# Fitting a helical minibinder to a RelE/ParE family toxin

The chemical problem at this site was how to cover leucine, isoleucine, methionine and aromatic side chains while accommodating the glutamines and aspartates among them. The target was a type II toxin-antitoxin system RelE/ParE family toxin from Alcaligenaceae, and the site lay mostly on helices. All structures and outcomes here were computational predictions, untested by experiment.

Target sequence: MLAVVWTDEALLDVQRLILFQLAHNGAEAVQDTAMGLFNFADGLPFNPRIWRQLKQFDGDVRRGLWSRYEIRYEIDDDTDELRVLRVFAQRENRST

Starting binder sequence: MKKKAIKALAILLSIAFDIMRNPNKPGSPSFDEMVEELVDESGISREKASEYVSEFIEATAGAKGKKFLKKAIEFVVKELKKEEEEQ

Co-folded model of the target and the binder:
Amino acid sequence: MLAVVWTDEALLDVQRLILFQLAHNGAEAVQDTAMGLFNFADGLPFNPRIWRQLKQFDGDVRRGLWSRYEIRYEIDDDTDELRVLRVFAQRENRST
Amino acid sequence: MKKKAIKALAILLSIAFDIMRNPNKPGSPSFDEMVEELVDESGISREKASEYVSEFIEATAGAKGKKFLKKAIEFVVKELKKEEEEQ
Repeated sequence: MLAVVWTDEALLDVQRLILFQLAHNGAEAVQDTAMGLFNFADGLPFNPRIWRQLKQFDGDVRRGLWSRYEIRYEIDDDTDELRVLRVFAQRENRST
Repeated sequence: MKKKAIKALAILLSIAFDIMRNPNKPGSPSFDEMVEELVDESGISREKASEYVSEFIEATAGAKGKKFLKKAIEFVVKELKKEEEEQ
């Protein structure tokens, strides 16, 4: 069973996204977005390879979709981790 | 008033993420440091800031990592909903 680990970059992404929700959609949207993202990621270890691999990256990096969000994560069987690398809103400009 | 309270709660949310990202950082923000940041950045009264920080600490007491962050978000959302409903 892979342990879900959030990188610093992924946490900054979540912070940015929920502050956007606060500014535009209010408190309920903040809760729905944050808890939805956490719950989606927590579910990934049950079938970690269900989402398509992103072959432009080294390692087993995949892109999961939940609601309007893309979750980029890496599977590391050596450390027994599923690392959440980035979170984007769909149609958001991405650094990678 | 209402805008200051919403800003203060957004600052608390940001502090929670900072704590989550830096769990080994020497000196987690003290009660007084959090109160001063809320007052300085949002302009709410020191009494209201102290109330928010005290309740935030109580709501997140004993939790670590993701559980801490979830509890922090839940607290902030609860207080934001109160501000939204006082129309």

The 87-residue binder met the target with helices 1 and 4. Each design was compared with the baseline, meaning the best binder up to that point.

## E74L

With E74L, the binder was predicted to bind more tightly. Glu74, on helix 4, had rested against target Met35, and leucine kept that contact while also reaching target Gln31. A methionine offers a carboxylate no charge partner, so removing the acid may have helped as much as the extra packing. This design became the baseline.

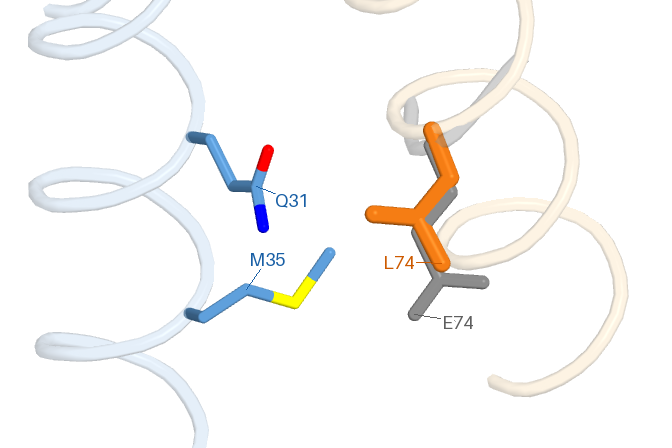
E74L beside target Gln31 and Met35, with the old side chain gray, the new one orange and target residues blue. These views use one predicted model apiece and draw its polar contacts as dashes; a bond that most other predictions lack is treated as absent in the text.

## M20A, S28P and I44V

Together, M20A, S28P and I44V ranked about the same and were not kept. Shortening Met20 on helix 1 removed its contact with target Leu11, while both loop positions stayed out of the interface. Binder Lys66 picked up target Phe38 and binder Ile73 picked up target Ile18, which may have offset the loss.

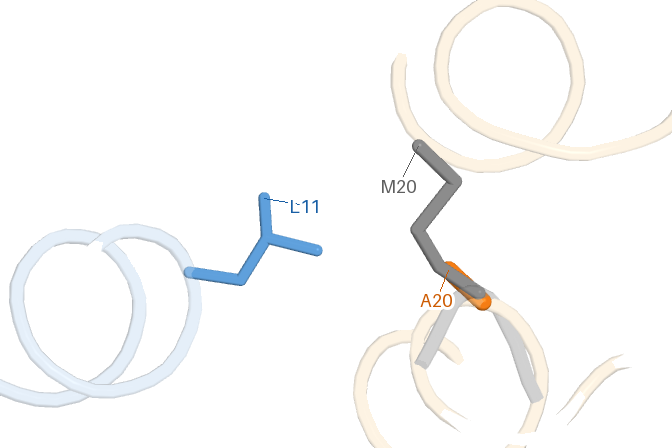
M20A with target Leu11.

## I73M

I73M made the modelled interaction far weaker and was discarded. On helix 4, Ile73 had fitted against target Ala34, Met35 and Phe38, and methionine no longer met Met35. Binder Leu74 also lost target Gln31 and Met35, and binder Lys70 lost target Phe38. The longer, unbranched side chain may have disturbed how this whole stretch of helix sat.

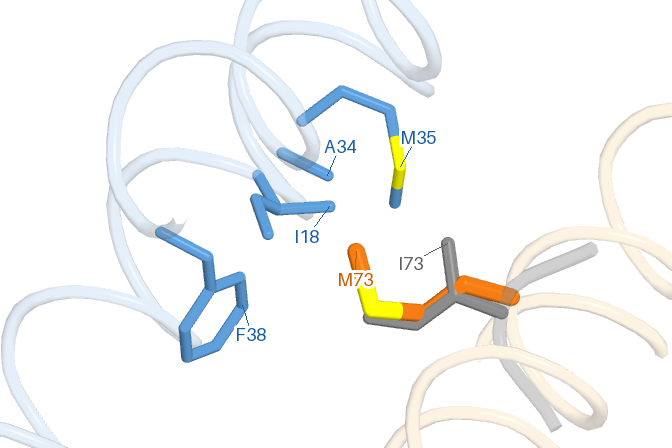
I73M among target Ile18, Ala34, Met35 and Phe38.

## S50E

The S50E design underperformed in silico, so Ser50 stayed. Neither residue at this helix 3 position made lasting contact with the target. The hydrogen bond from binder Ser14 to target Gln15 disappeared, but the contacts did not explain how the substitution would cause that.

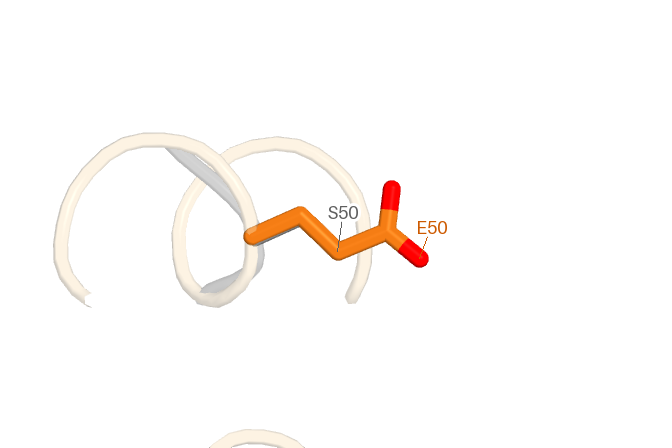
S50E, with no target residue near enough to draw.

## L13V, M20A and K66I

Combining L13V, M20A and K66I strengthened the modelled interaction. On helix 4, Lys66 had formed a salt bridge with target Asp42, whereas isoleucine lay against target Trp6 and Phe38. On helix 1, position 13 switched from target Ile18 to Leu19, and position 20 gave up target Leu11. Binder Ala10 and Lys81 gained target Leu22 and Ala27, respectively, while binder Arg21 lost target Asp8.

Covering aromatic rings can be worth more than an exposed salt bridge, making K66I a plausible contributor, although it was not tested alone. All three substitutions joined E74L in the baseline.

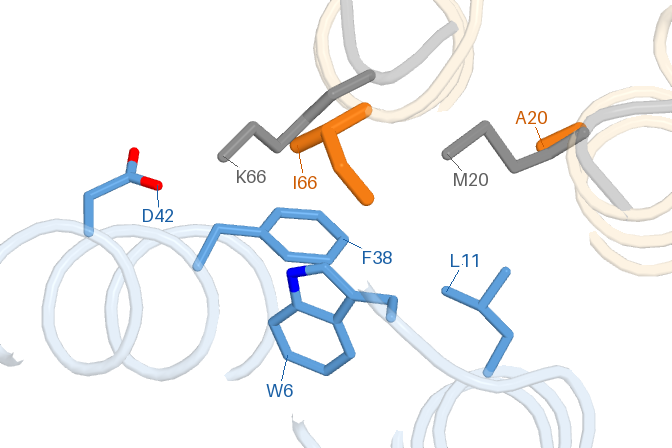
K66I and M20A with target Trp6, Leu11, Phe38 and Asp42.

## E36D

E36D left the ranking essentially unchanged and was not adopted. It shortened a helix 2 side chain while preserving its charge, and neither version engaged the target.

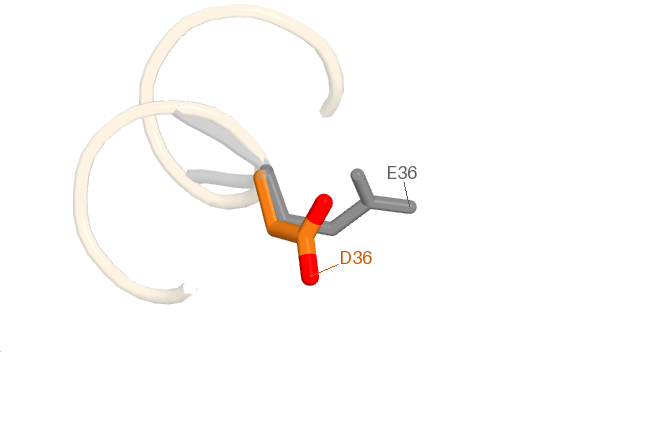
E36D, with no target residue within drawing range.

## V77A

Predicted binding held level with V77A. Val77 on helix 4 had nestled against target Ala27, Val30 and Gln31, which alanine only grazed. Binder Leu80 and Glu84 gained contacts around target Gly26, perhaps compensating, while binder Phe17 lost target Ile18 and binder Lys81 lost target Ala27. The baseline kept valine.

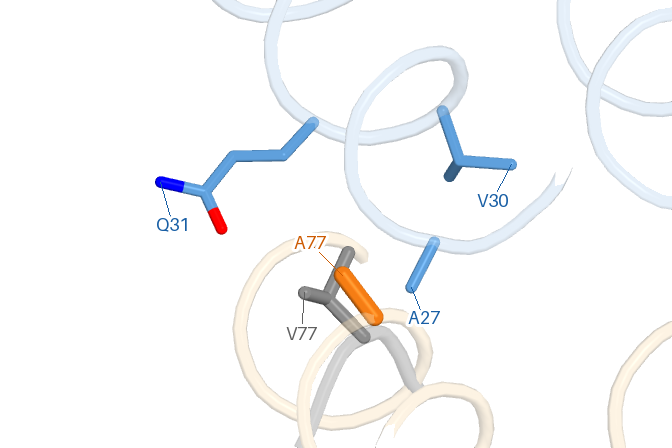
V77A facing target Ala27, Val30 and Gln31.

## E37K

The charge reversal E37K performed much like the baseline and was set aside. This helix 2 position had no stable target partner with either charge, which probably explained the indifference.

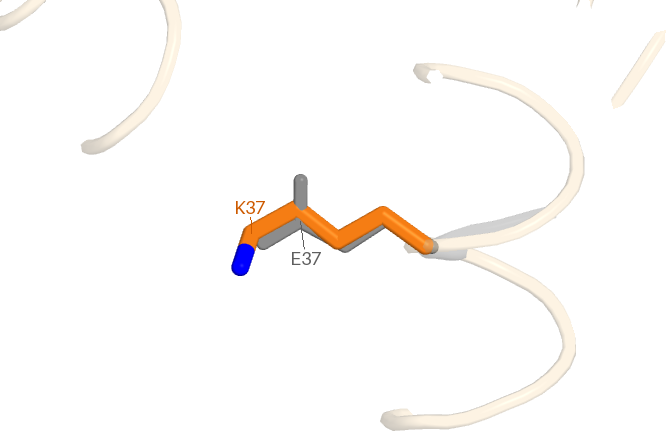
E37K, with no target residue close enough to show.

## L9M, V77L and E84T

The design with L9M, V77L and E84T was predicted to bind more weakly and was dropped. Position 9 on helix 1 still only brushed target Leu22, and Leu77 retained valine's partners. Further along helix 4, the shorter Thr84 lost glutamate's hydrogen bond to the backbone of target Ala27.

Binder Ala10, Leu74 and Lys81 also parted from target Leu22, Gln31 and Ala27, respectively. The missing hydrogen bond or the added bulk at position 77 could have loosened the fit, but their effects were not separated.

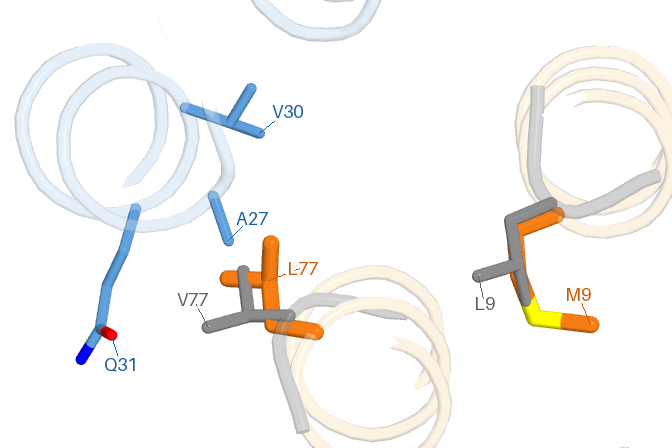
V77L and L9M, shown with target Ala27, Val30 and Gln31.

## I19M, V77A and K78E

I19M, V77A and K78E made no appreciable difference in silico, so the baseline stood. Positions 19 on helix 1 and 78 on helix 4 had no persistent target contact before or after. Ala77 again only skimmed valine's partners, with binder Leu80 gaining target Gly26 and the same losses at binder Phe17 and Lys81.

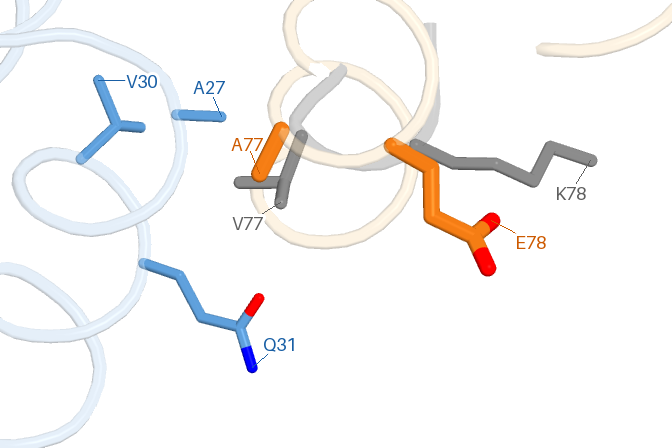
V77A and K78E with target Ala27, Val30 and Gln31.

## M1S, D40E and V77A

The modelled interaction was about as strong with M1S, D40E and V77A, and none was carried forward. The binder's first residue and position 40 on helix 2 lay outside the interface. The light contact at Ala77 recurred, with similar shifts elsewhere, and this time binder Ile73 also lost target Phe38 without an evident net cost.

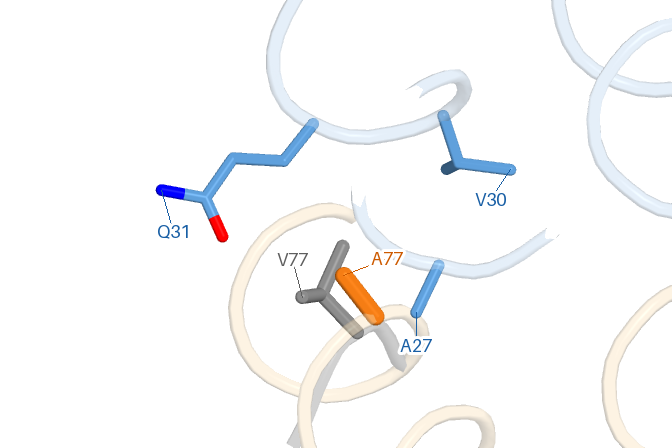
V77A opposite target Ala27, Val30 and Gln31.

## F17L, V77I and E85K

F17L, V77I and E85K together ranked far worse and were rejected. Phe17 on helix 1 had spanned target Leu11, Val14, Gln15 and Ile18, but leucine reached only Leu11 and Gln15. On helix 4, Ile77 lost target Ala27, and position 85 remained unengaged. Binder Lys70 and Ile73 both lost target Met35, and Ile73 shifted from target Ala34 to Ile18.

Losing the broad aromatic ring was a likely cause, although a larger residue at position 77 could also have unsettled helix 4.

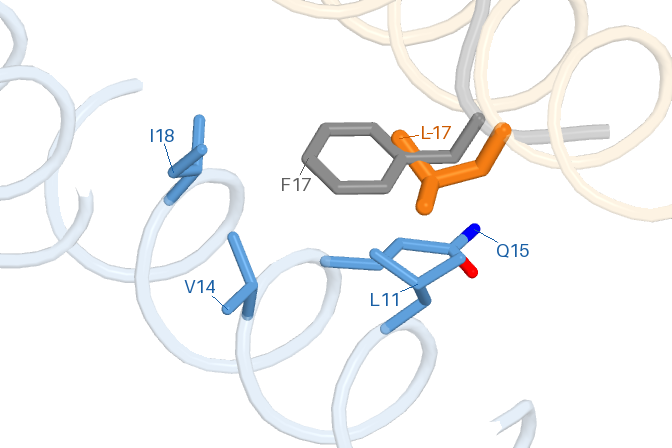
F17L against target Leu11, Val14, Gln15 and Ile18.

## I66L, L80S and E84I

With I66L, L80S and E84I, predicted binding became much weaker, and the baseline was retained. All three helix 4 positions gave something up. Leu66 kept target Phe38 but lost Trp6, the small polar Ser80 hardly reached target Leu22 and Ala27, and the Ile84 side chain could not hydrogen-bond to the target Ala27 backbone. The helix probably lost support at both ends, though no single substitution could be blamed.

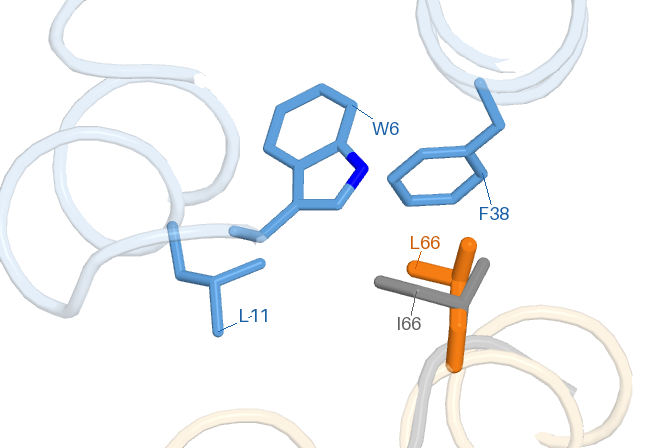
I66L near target Trp6, Leu11 and Phe38.

## S14D

S14D ranked level with the baseline and was not kept. Aspartate preserved the hydrogen bond from this helix 1 position to target Gln15, suggesting that the glutamine amide was satisfied by either small polar partner. Binder Arg21 regained target Asp8 without clear benefit.

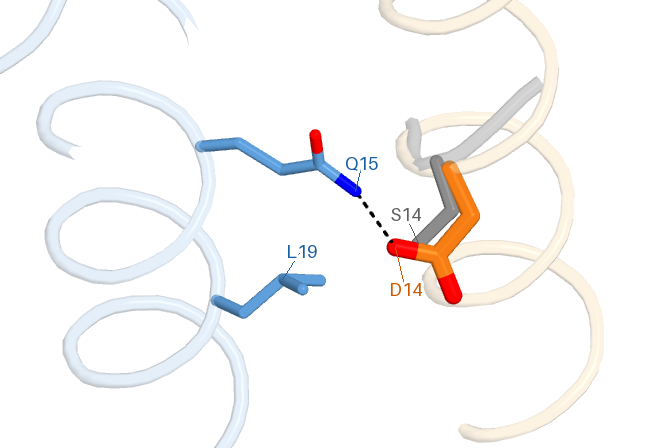
S14D alongside target Gln15 and Leu19.

## I73L

Little changed in predicted binding with I73L, so isoleucine remained. Leucine kept target Phe38 but lost Ala34 and Met35, and binder Phe17 lost target Ile18. In possible compensation, binder Lys81 hydrogen-bonded to target Gln31 and binder Glu84 settled against target Ala27.

Direct contacts did not explain why leucine fared so much better than methionine had on an earlier baseline. A branched side chain may have better preserved the packing of neighboring binder Lys70 and Leu74.

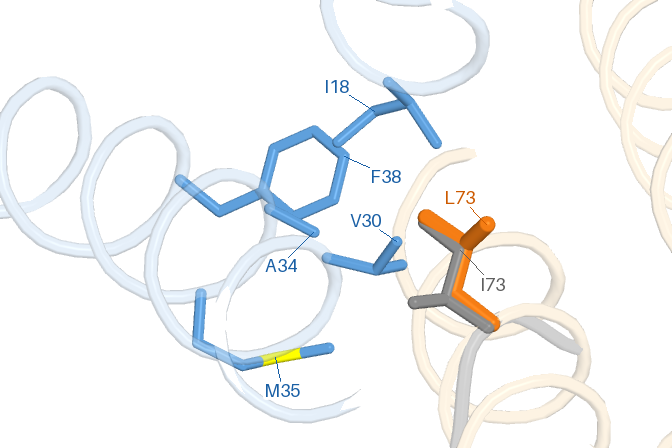
I73L amid target Ile18, Val30, Ala34, Met35 and Phe38.

## I66M, V76I and V77A

The helix 4 substitutions I66M, V76I and V77A roughly matched the baseline in silico and did not replace it. Methionine covered target Trp6 and Phe38 as isoleucine had, suggesting that this aromatic patch accepted more than one nonpolar shape. Position 76 remained at the fringe of target Leu22, and Ala77 again made only glancing contact.

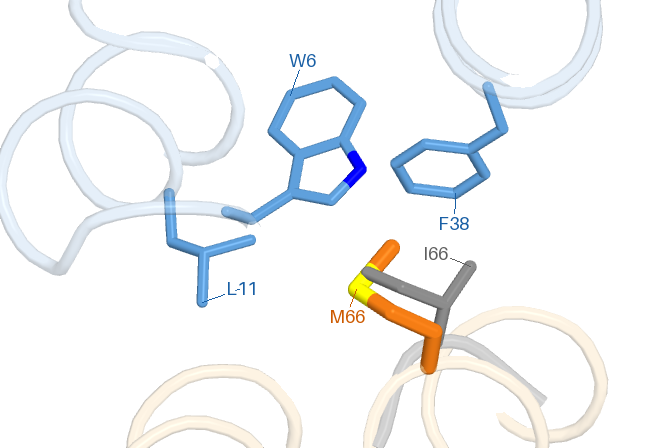
I66M with target Trp6, Leu11 and Phe38.

## A61K, L74K and F75I

A61K, L74K and F75I left the modelled interaction about the same and were not adopted. Loop position 61 and helix 4 position 75 had no regular target partners. Lys74 kept target Met35, presumably through its hydrocarbon stem, but lost Gln31, so that contact appeared dispensable here. Binder Lys70 gained a hydrogen bond to target Asn39, and target Leu22 exchanged binder Leu80 for Ile6.

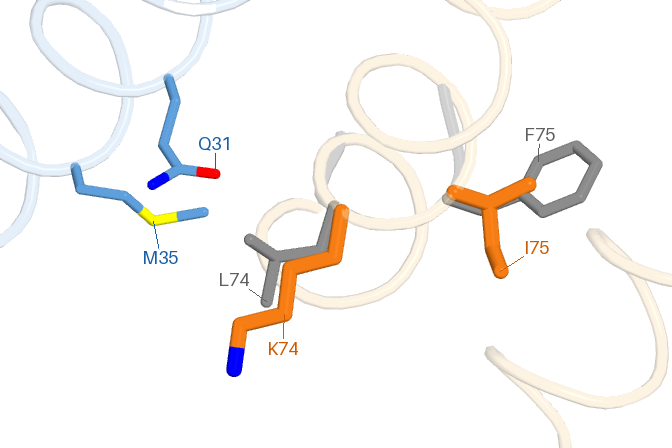
L74K and F75I with target Gln31 and Met35.

## The best design and what this target wanted

The best design carried L13V, M20A, K66I and E74L. It ranked better than the starting binder, and its interface was predicted with confidence.

Final binder sequence: MKKKAIKALAILVSIAFDIARNPNKPGSPSFDEMVEELVDESGISREKASEYVSEFIEATAGAKGIKFLKKAILFVVKELKKEEEEQ

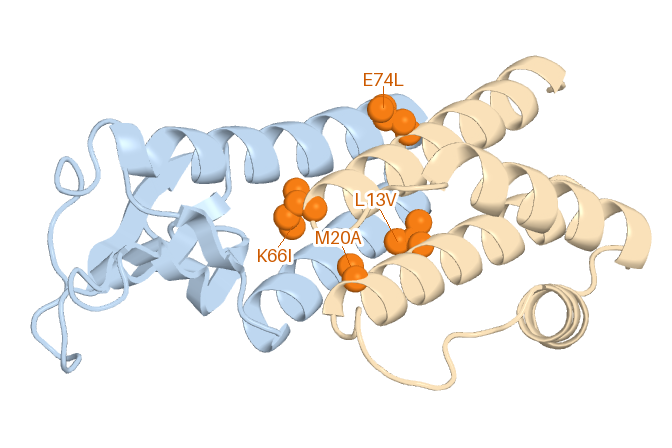
The final complex, with the target pale blue, the binder pale orange and side chains that differ from the start as orange spheres.

The predictions favored a largely nonpolar face across binder helices 1 and 4. On helix 1, that meant an aromatic Phe17 over target Leu11, Val14 and Ile18, with serine or aspartate at position 14 for target Gln15. On helix 4, it meant isoleucine or methionine at 66 for target Trp6 and Phe38, a branched hydrophobic residue at 73, and leucine or possibly lysine at 74 beside target Met35. Valine or alanine sufficed at binder position 77, while binder Leu80 covered target Leu22 and Ala27, and binder Glu84 hydrogen-bonded to the target backbone.

The predictions disfavored methionine at binder position 73 and glutamate at 50 or 74. Shrinking Phe17, enlarging Val77, making Leu80 polar and replacing Glu84 also looked risky, although each was seen only alongside other substitutions.